# Fitting a nanobody to a CdiI immunity protein

The binder covers a largely helical surface where hydrophobic side chains lie among charged ones, bordered by a short loop. That surface belongs to a CdiI immunity protein domain-containing protein from Eubacteriales, and the sequence may be just one domain of it.

Target: MDESVQVKSIFNDFYVLFNANKGVLALYDKYKDSNLFMALIGNLDLAVESDANMIMKETYAFYKRYADRELSDEDWDAAVEDFKRINNAWDNQWCKEHMLELLGILEAQEKERKSKQVA

Starting nanobody: EVQLVESGGGLVQPGGSLRLSCAASGRDFYVYYYGWFRQAPGKGRELVASIRVKSGRTYYPDSVEGRFTISRDNAKRMVYLQMNSLRAEDTAVYYCAALGRVPGEPPRMYWGQGTQVTVSS

Backbone model:
């Protein structure tokens, strides 16, 4: 719940400031503890060259497809294929780095879920 | 190992000007943005100027637009903040910041220790 709300908030705030050509650094104190946010503002120069709006829509849609639910082995196979497809289609380091953070968030959610099942 | 050191703060009367300097030193790192932040006592830290290194594009919030100017000298690894038409509400500690990456590490923000600016009649 809190992770999904933070991911949505990060994408929304970043999208608004980036498209208005405003200072995305103003978001630093709000999101500095998020590796996802740091990946978004790190390599940002590459985002301008790669149609950042379309990439962000696709990578957020990827997160939403798999977030906040139990994932079967088939769901994980699909997530890995989507991850590969998105990164290959854009071939962009900015995309790859924040996609890695999104996948890491999904993996952490699954590890937490499995840990509670065993315990 | 990456260090930022500010200078140029001080006491100035309303309407006056100051120029802050920030020297980046230590290990080489790739910088995406330089910024100046300020923090008044009991207030949150706020961005007052940034410059995107690759494009040179600058940003200022409405509170300082037209009065503050960020600039840089890449060869000297220096960043500057020219502050004109200063007001009492500009009184704060000013921090230089760099968003950058050391090769092989994730991006992070590097901060100076701050320099005091006091605007008082």
């Amino acid at each position: 719940m809190d992770e999904s709300v933070q991911v949505k908030s990060i994408f929304n705030d970043f999208y608004v400031l980036f498209n208005a050509n405003k200072g995305v650094l103003a978001l630093y104190d709000k999101y500095k503890d998020s590796n996802l946010f740091m990946a978004l503002i790190g390599n940002l120069d590459l985002a301008v060259e790669s149609d950042a709006n379309m990439i962000m829509k696709e990578t957020y849609a990827f997160y939403k497809r798999y977030a906040d639910r139990e994932l079967s082995d088939e769901d994980w196979d699909a997530a890995v294929e989507d991850f590969k497809r998105i990164n290959n289609a854009w071939d962009n380091q900015w995309c790859k780095e924040h996609m890695l953070e999104l996948l890491g968030i999904l993996e952490a959610q699954e590890k937490e879920r499995k840990s509670k099942q065993v315990a | 190992e990456v260090q930022l050191v500010e200078s140029g703060g001080g006491l100035v009367q309303p309407g006056g000007s100051l120029r802050l300097s920030c020297a980046a030193s230590g290990r080489d790192f790739y910088v995406y943005y330089y910024g100046w932040f300020r923090q008044a006592p009991g207030k949150g830290r706020e961005l007052v100027a940034s410059i995107r290194v690759k494009s040179g594009r600058t940003y200022y919030p409405d509170s300082v637009e037209g009065r503050f100017t960020i600039s840089r000298d890449n060869a000297k690894r220096m960043v500057y903040l020219q502050m004109n038409s200063l007001r009492a509400e500009d009184t704060a500690v000013y921090y230089c910041a760099a968003l950058g990456r050391v090769p092989g590490e994730p991006p992070r923000m590097y901060w100076g220790q701050g320099t005091q600016v006091t605007v008082s009649s």

Every structure and binding outcome here is computed, and none is measured. Numbering runs sequentially along each chain instead of following an antibody scheme. All swaps are in the binder, and each design is built on and compared with the current lead, initially the starting nanobody.

## The binding loops CDR2 and CDR3

Swapping arginine 57 to asparagine in CDR2 and leucine 99 to isoleucine in CDR3 likely makes a far looser binder. Arg57 hydrogen-bonds to target Asn21, while Leu99 rests against target Leu25 and Ile41. The new design has no reliable pose, so we cannot tell which change matters.

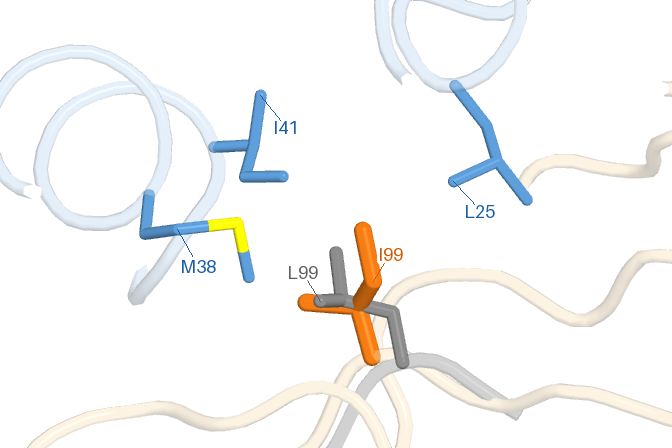
Leucine 99 to isoleucine near target Leu25, Met38 and Ile41, with the old side chain gray, the new one orange and target residues blue. Only one of the repeated predictions is pictured each time, with dashes for its possible hydrogen bonds; the text goes by what most predictions agree on, which may be fewer bonds.

The form with lysine 54 to asparagine is predicted to grip the target about as tightly. This CDR2 residue still lies against target Asp45 but gives up its salt bridge to target Glu49. That charge pair seems dispensable, and the current lead stands.

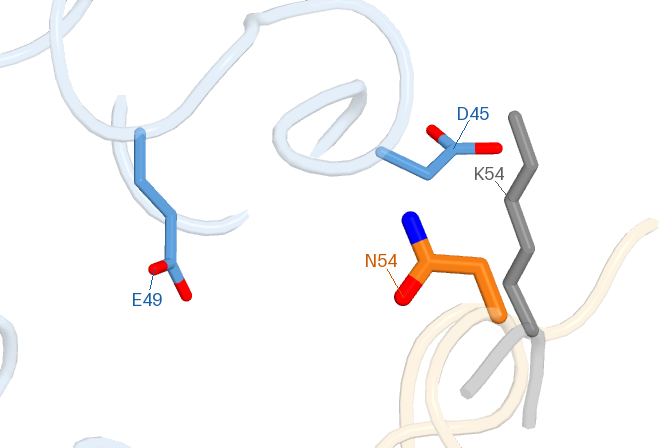
Lysine 54 to asparagine beside target Asp45 and Glu49.

For arginine 52 to asparagine with methionine 109 to leucine, predicted binding points steeply downward. In the current lead, Arg52 of CDR2 pairs with target Asp45, and Met109 of CDR3 leans on target Tyr28. Both replacements are shorter and might miss their partners, but there is no dependable pose to check.

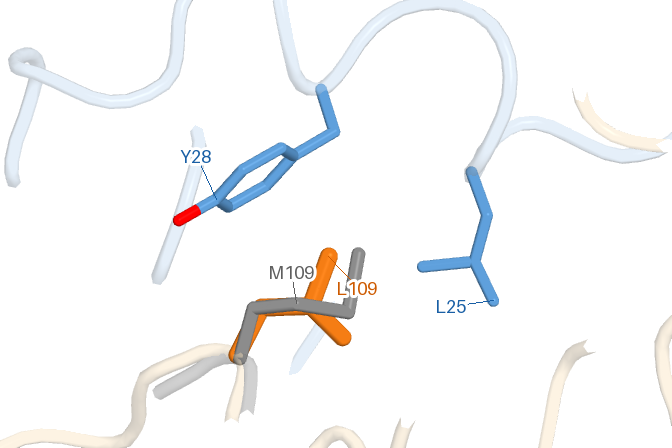
Methionine 109 to leucine near target Leu25 and Tyr28.

Take arginine 101 to glutamate: it is expected to bind about the same. Reversing this CDR3 charge removes a salt bridge to target Glu97 and leaves only a glancing contact with target Gly42 and Asn43. Exposed salt bridges often add little because water solvates both partners well. The swap is not kept.

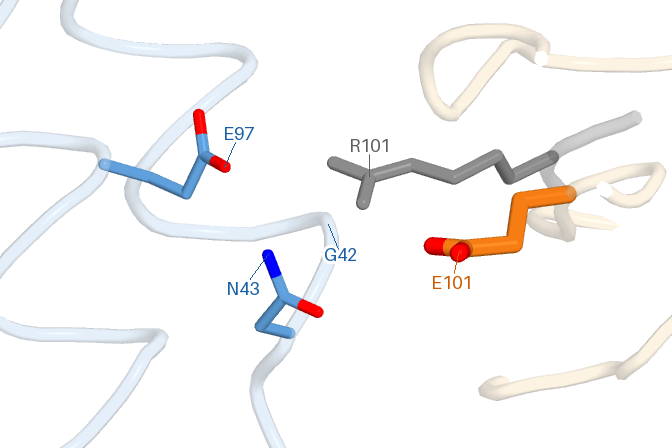
Arginine 101 to glutamate with target Gly42, Asn43 and Glu97.

## CDR1 and the neighboring loops

With tyrosine 32 to leucine and leucine 99 to tryptophan in place, predicted binding falls sharply. Tyr32 of CDR1 normally covers target Gly42, and Leu99 meets the hydrophobic Leu25 and Ile41 of the target. No convincing complex emerges. Both replacements tried at 99 accompany large drops, suggesting a need for leucine's shape, though neither is tested alone.

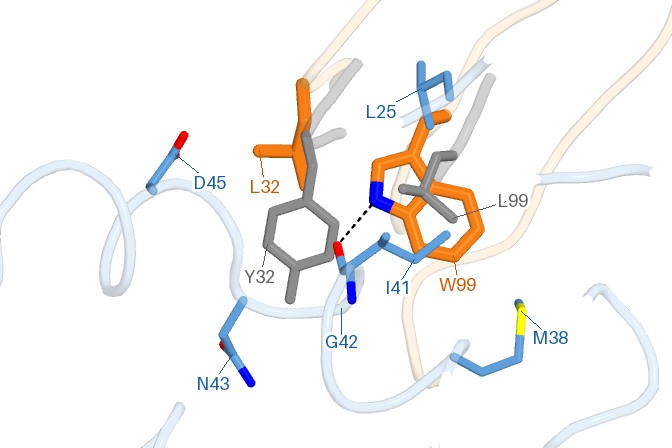
Leucine 99 to tryptophan and tyrosine 32 to leucine near target Leu25, Ile41 and Gly42.

Swapping glycine 35 to tyrosine and arginine 101 to leucine likely loosens binding greatly. Gly35 of CDR1 just grazes target Leu25, so a ring there may have no room. Since Arg101's bridge to target Glu97 already looks expendable, crowding is the likelier cause, but the design gives no trustworthy pose to confirm it.

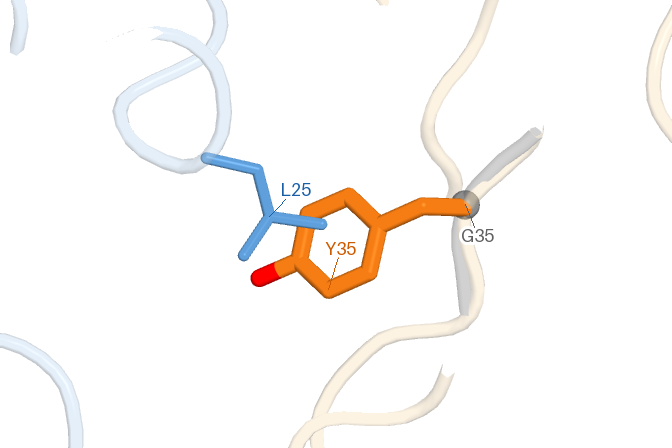
Glycine 35 to tyrosine beside target Leu25, laid onto the earlier design's pose.

The form with valine 53 to alanine is predicted to grip more tightly, and it becomes the current lead. Neither side chain makes steady contact with the target, so contacts do not explain the gain. A smaller residue may let CDR2 settle differently.

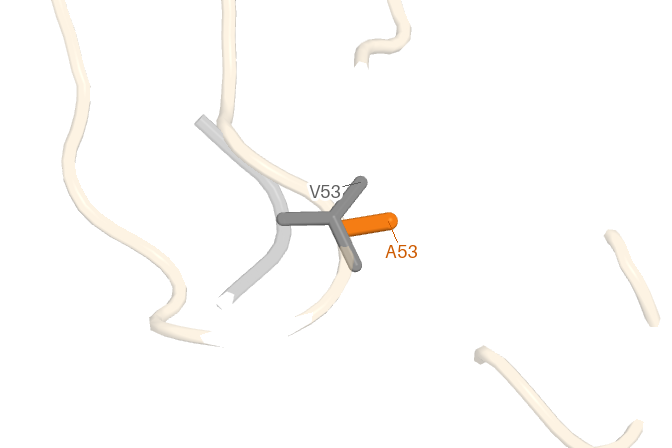
Valine 53 to alanine, with no target residue close enough to draw.

For tyrosine 33 to phenylalanine with tyrosine 59 to phenylalanine, the predicted direction is downward. Each ring loses only its hydroxyl. In CDR1, Phe33 keeps target Leu25 and Leu44 and adds Val24, while Phe59 of CDR2 stays on target Lys22 and Gly23. Binder Arg52 gains packing, but binder Leu99 loses target Leu25 and binder Pro107 loses target Gly42, so a loosened CDR3 may be the cost.

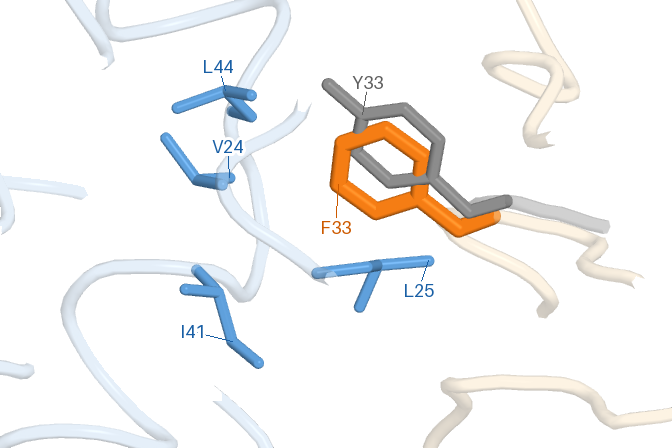
Tyrosine 33 to phenylalanine among target Val24, Leu25, Ile41 and Leu44.

Take tyrosine 33 to isoleucine with methionine 109 to tryptophan: this design is expected to bind far worse. Tyr33 lies on target Leu25 and Leu44, and Met109 on target Tyr28. Tryptophan may be too bulky there, but without a credible pose the two swaps cannot be separated.

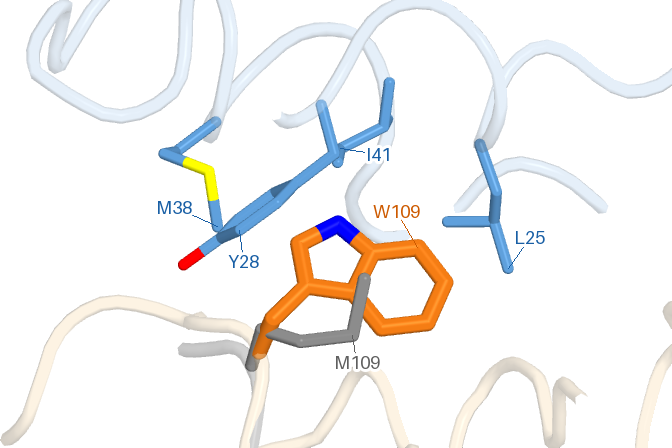
Methionine 109 to tryptophan near target Leu25 and Tyr28, laid onto the earlier design's pose.

## The target's Asn21 loop and Asp45

With tyrosine 32 to phenylalanine and tyrosine 59 to leucine, predicted binding falls. Phe32 still touches target Gly42 and Asn43 but lacks the hydroxyl for the current lead's hydrogen bond to Asn43. Leu59 adds target Asn21 to Lys22 and Gly23. The missing bond could matter, as could a greasy side chain on this polar loop.

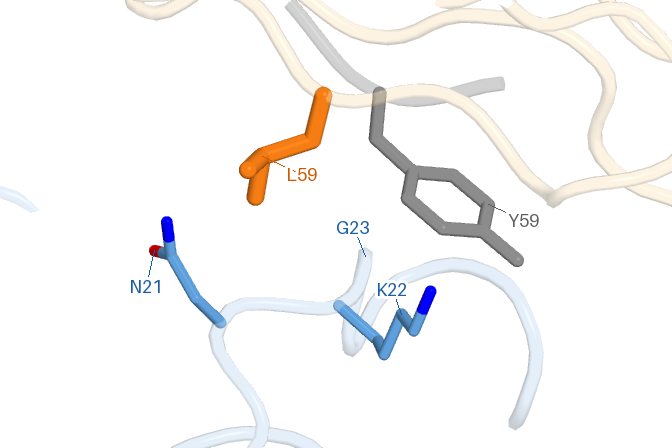
Tyrosine 59 to leucine against target Asn21, Lys22 and Gly23.

Swapping tyrosine 33 to aspartate and tyrosine 59 to threonine likely makes a tighter binder, and both carry forward. Asp33 looks unpromising, abandoning target Leu25 and Leu44 to sit near the like-charged target Asp45, and binder Tyr32 loses its contacts too. However, Thr59 adds target Asn21, binder Leu47 reaches target Gly23, binder Arg52 reaches target Leu44, and binder Lys54's backbone bonds to Asp45. Removing two large rings may let the binder sit closer.

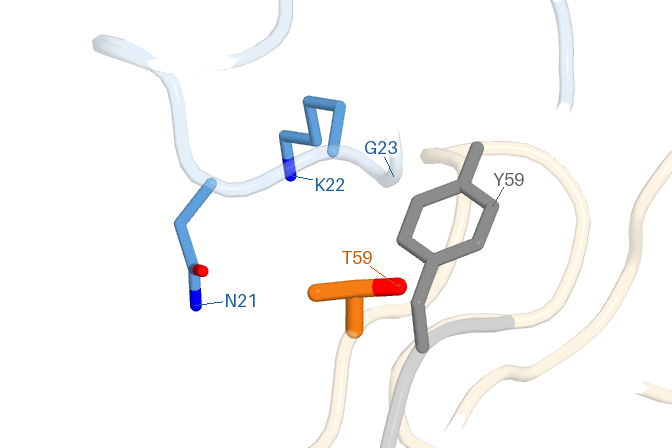
Tyrosine 59 to threonine against target Asn21, Lys22 and Gly23.

The form with serine 55 to histidine and threonine 58 to leucine is predicted to grip far less tightly. In CDR2, Ser55 holds target Asp45 through both backbone and side chain, and Thr58's backbone bonds to target Asn21. All these bonds vanish, leaving His55 brushing target Glu49 and Leu58 brushing Asn21. Larger side chains probably displace the loop, and binder Lys54's regained bridge to Glu49 does not compensate.

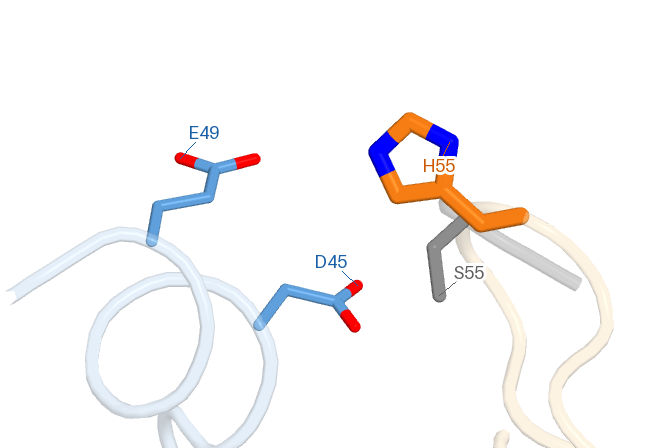
Serine 55 to histidine near target Asp45 and Glu49.

For arginine 52 to glutamine with valine 102 to proline, predicted binding points upward, giving a new current lead. Arg52 by now only rests against target Leu44 and Asp45. Gln52 keeps Leu44 and hydrogen-bonds to Asp45, as the backbone of binder Ala53 now does too. Position 102 makes no steady contact either way, but proline could stiffen CDR3, so either swap may contribute.

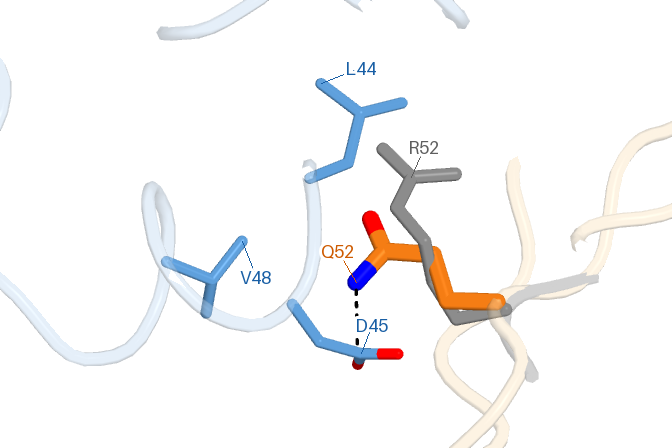
Arginine 52 to glutamine beside target Leu44, Asp45 and Val48.

Take aspartate 33 to serine with lysine 54 to aspartate: it is expected to bind worse. Ser33 removes one negative charge near target Asp45, but Asp54 puts another right against it. Binder Gln52 loses its bond to Asp45, and binder Thr58 its bond to target Asn21. Since neutral asparagine is tolerated at 54 in an earlier design, repulsion is a plausible cause.

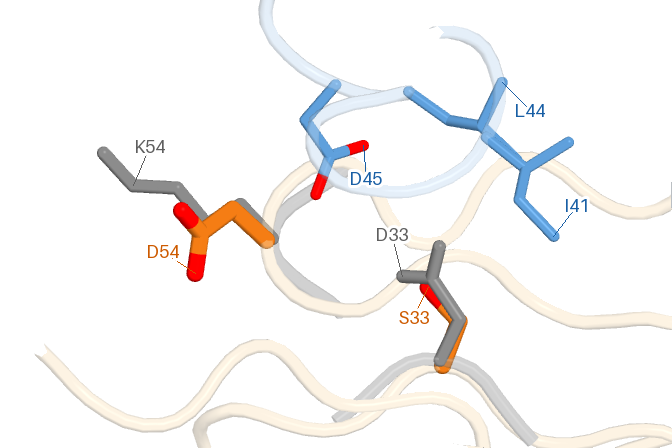
Lysine 54 to aspartate and aspartate 33 to serine near target Ile41, Leu44 and Asp45.

## CDR3 and the CDR2 hydrogen bonds

With arginine 101 to alanine, predicted binding stays level, and the current lead is unchanged. The bridge to target Glu97 disappears, while binder Lys54 picks up one to target Glu49. Together with the glutamate result, this suggests position 101 contributes little.

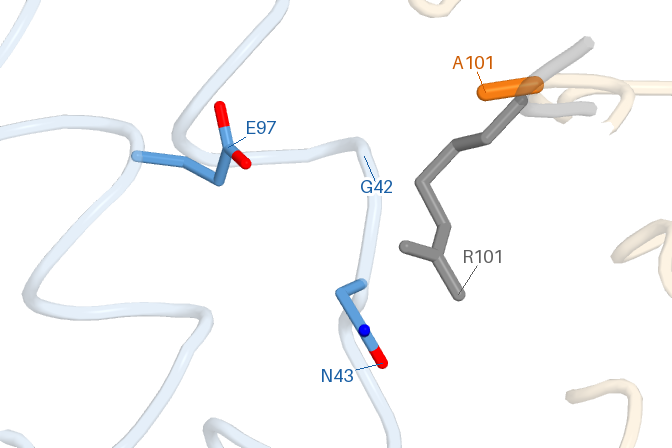
Arginine 101 to alanine with target Gly42, Asn43 and Glu97.

Swapping serine 55 to asparagine and threonine 59 to isoleucine likely makes a much looser binder. Ile59 keeps threonine's partners on the target loop, but Asn55 loses both bonds to target Asp45 and merely skims target Val48. Binder Gln52 and Ala53 lose their bonds to Asp45 too, which points to position 55 disturbing the whole cluster.

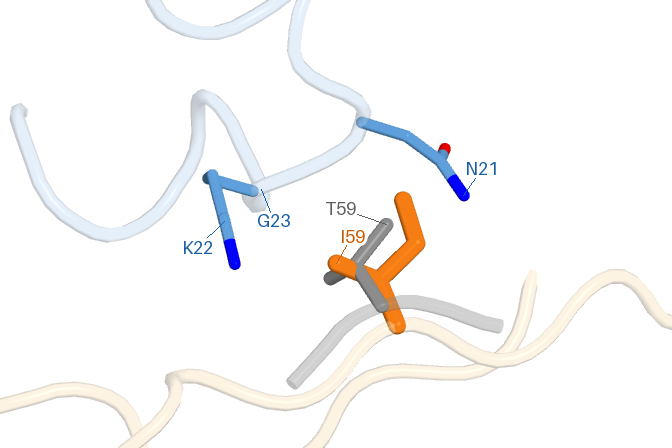
Threonine 59 to isoleucine against target Asn21, Lys22 and Gly23.

The form with glutamine 52 to asparagine and proline 107 to leucine is predicted to grip about as tightly, and is not adopted. Asn52 touches target Asp45 but loses the hydrogen bond and target Leu44. In CDR3, Leu107 covers target Met38 and Gly42 as proline does. Gln52's bond thus seems optional, unless leucine offsets its loss.

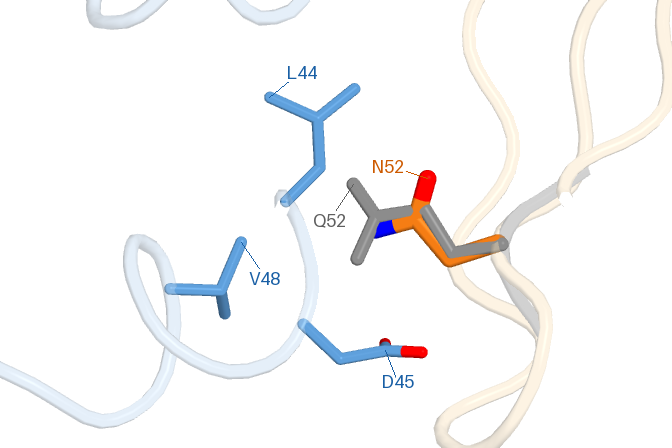
Glutamine 52 to asparagine beside target Leu44, Asp45 and Val48.

For serine 55 to alanine with threonine 59 to leucine, the predicted direction is downward. Ala55 keeps the backbone bond to target Asp45 but has no hydroxyl for the second, and Leu59 loses target Lys22. Backbone bonds from binder Ala53 and Thr58 also go. The drop is milder than in designs with larger residues at 55, consistent with limited room there.

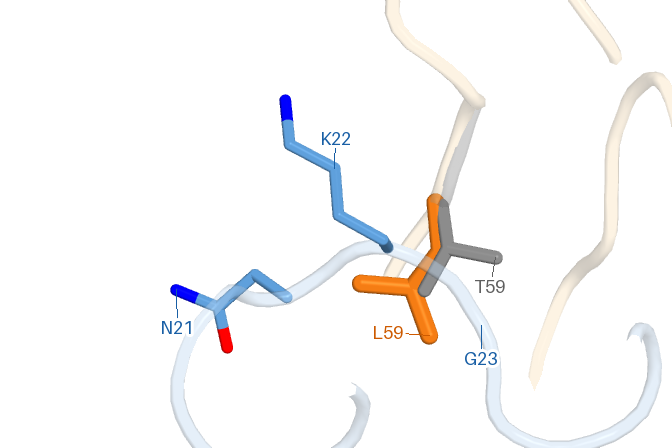
Threonine 59 to leucine near target Asn21, Lys22 and Gly23.

Take serine 55 to asparagine with methionine 109 to leucine: it is expected to bind far worse. Leu109 still meets target Tyr28, whereas Asn55 only grazes target Asp45 and Val48. Binder Gln52 and Ala53 again lose their bonds to Asp45, implicating position 55, although Leu109 has also appeared in another large drop.

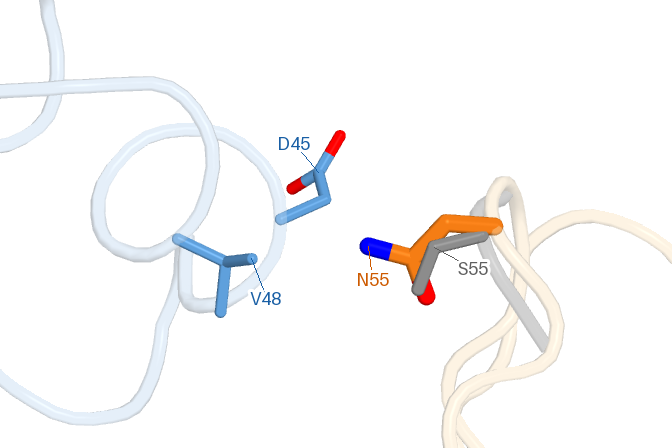
Serine 55 to asparagine near target Asp45 and Val48.

## What this surface asks of a binder

The best design carries valine 53 to alanine, tyrosine 33 to aspartate, tyrosine 59 to threonine, arginine 52 to glutamine and valine 102 to proline. It is predicted to bind far better than the starting nanobody, with a confidently modelled interface.

Best design: EVQLVESGGGLVQPGGSLRLSCAASGRDFYVYDYGWFRQAPGKGRELVASIQAKSGRTTYPDSVEGRFTISRDNAKRMVYLQMNSLRAEDTAVYYCAALGRPPGEPPRMYWGQGTQVTVSS

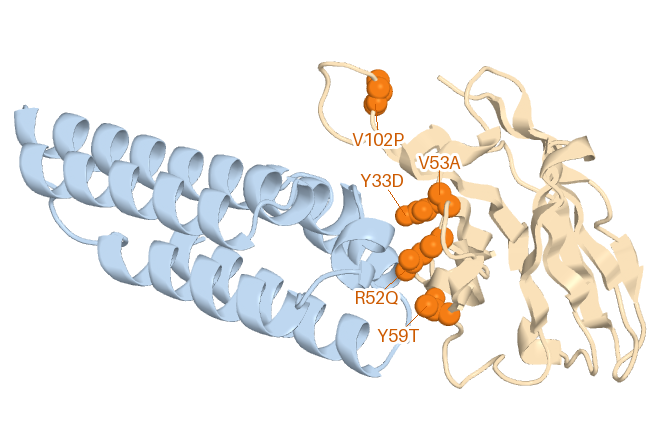
The whole final complex, with the target pale blue, the binder pale orange and side chains that differ from the start as orange spheres.

The predictions favor a compact CDR2 that surrounds target Asp45 with hydrogen bonds from Gln52, the backbones of residues 53 to 55, and the Ser55 hydroxyl. They also favor small, polar Thr59 against the target's Asn21 loop, which binder Arg57 and Thr58 hold by hydrogen bonds.

Hydrophobic side chains carry much of the rest. Binder Phe37 and Leu47 cover target Leu25, binder Leu99 meets target Ile41, and binder Met109 and Trp111 flank target Tyr28. Framework salt bridges, from binder Arg45 to target Asp29 and from binder Asp62 and Glu65 to target Lys22, are present but untested.

The predictions give little reason to pursue charge pairs with target Glu49 or Glu97. They argue against enlarging binder positions 35 or 55, placing an acid at 54, or replacing Leu99 or Met109, though each of these cautions rests on paired swaps.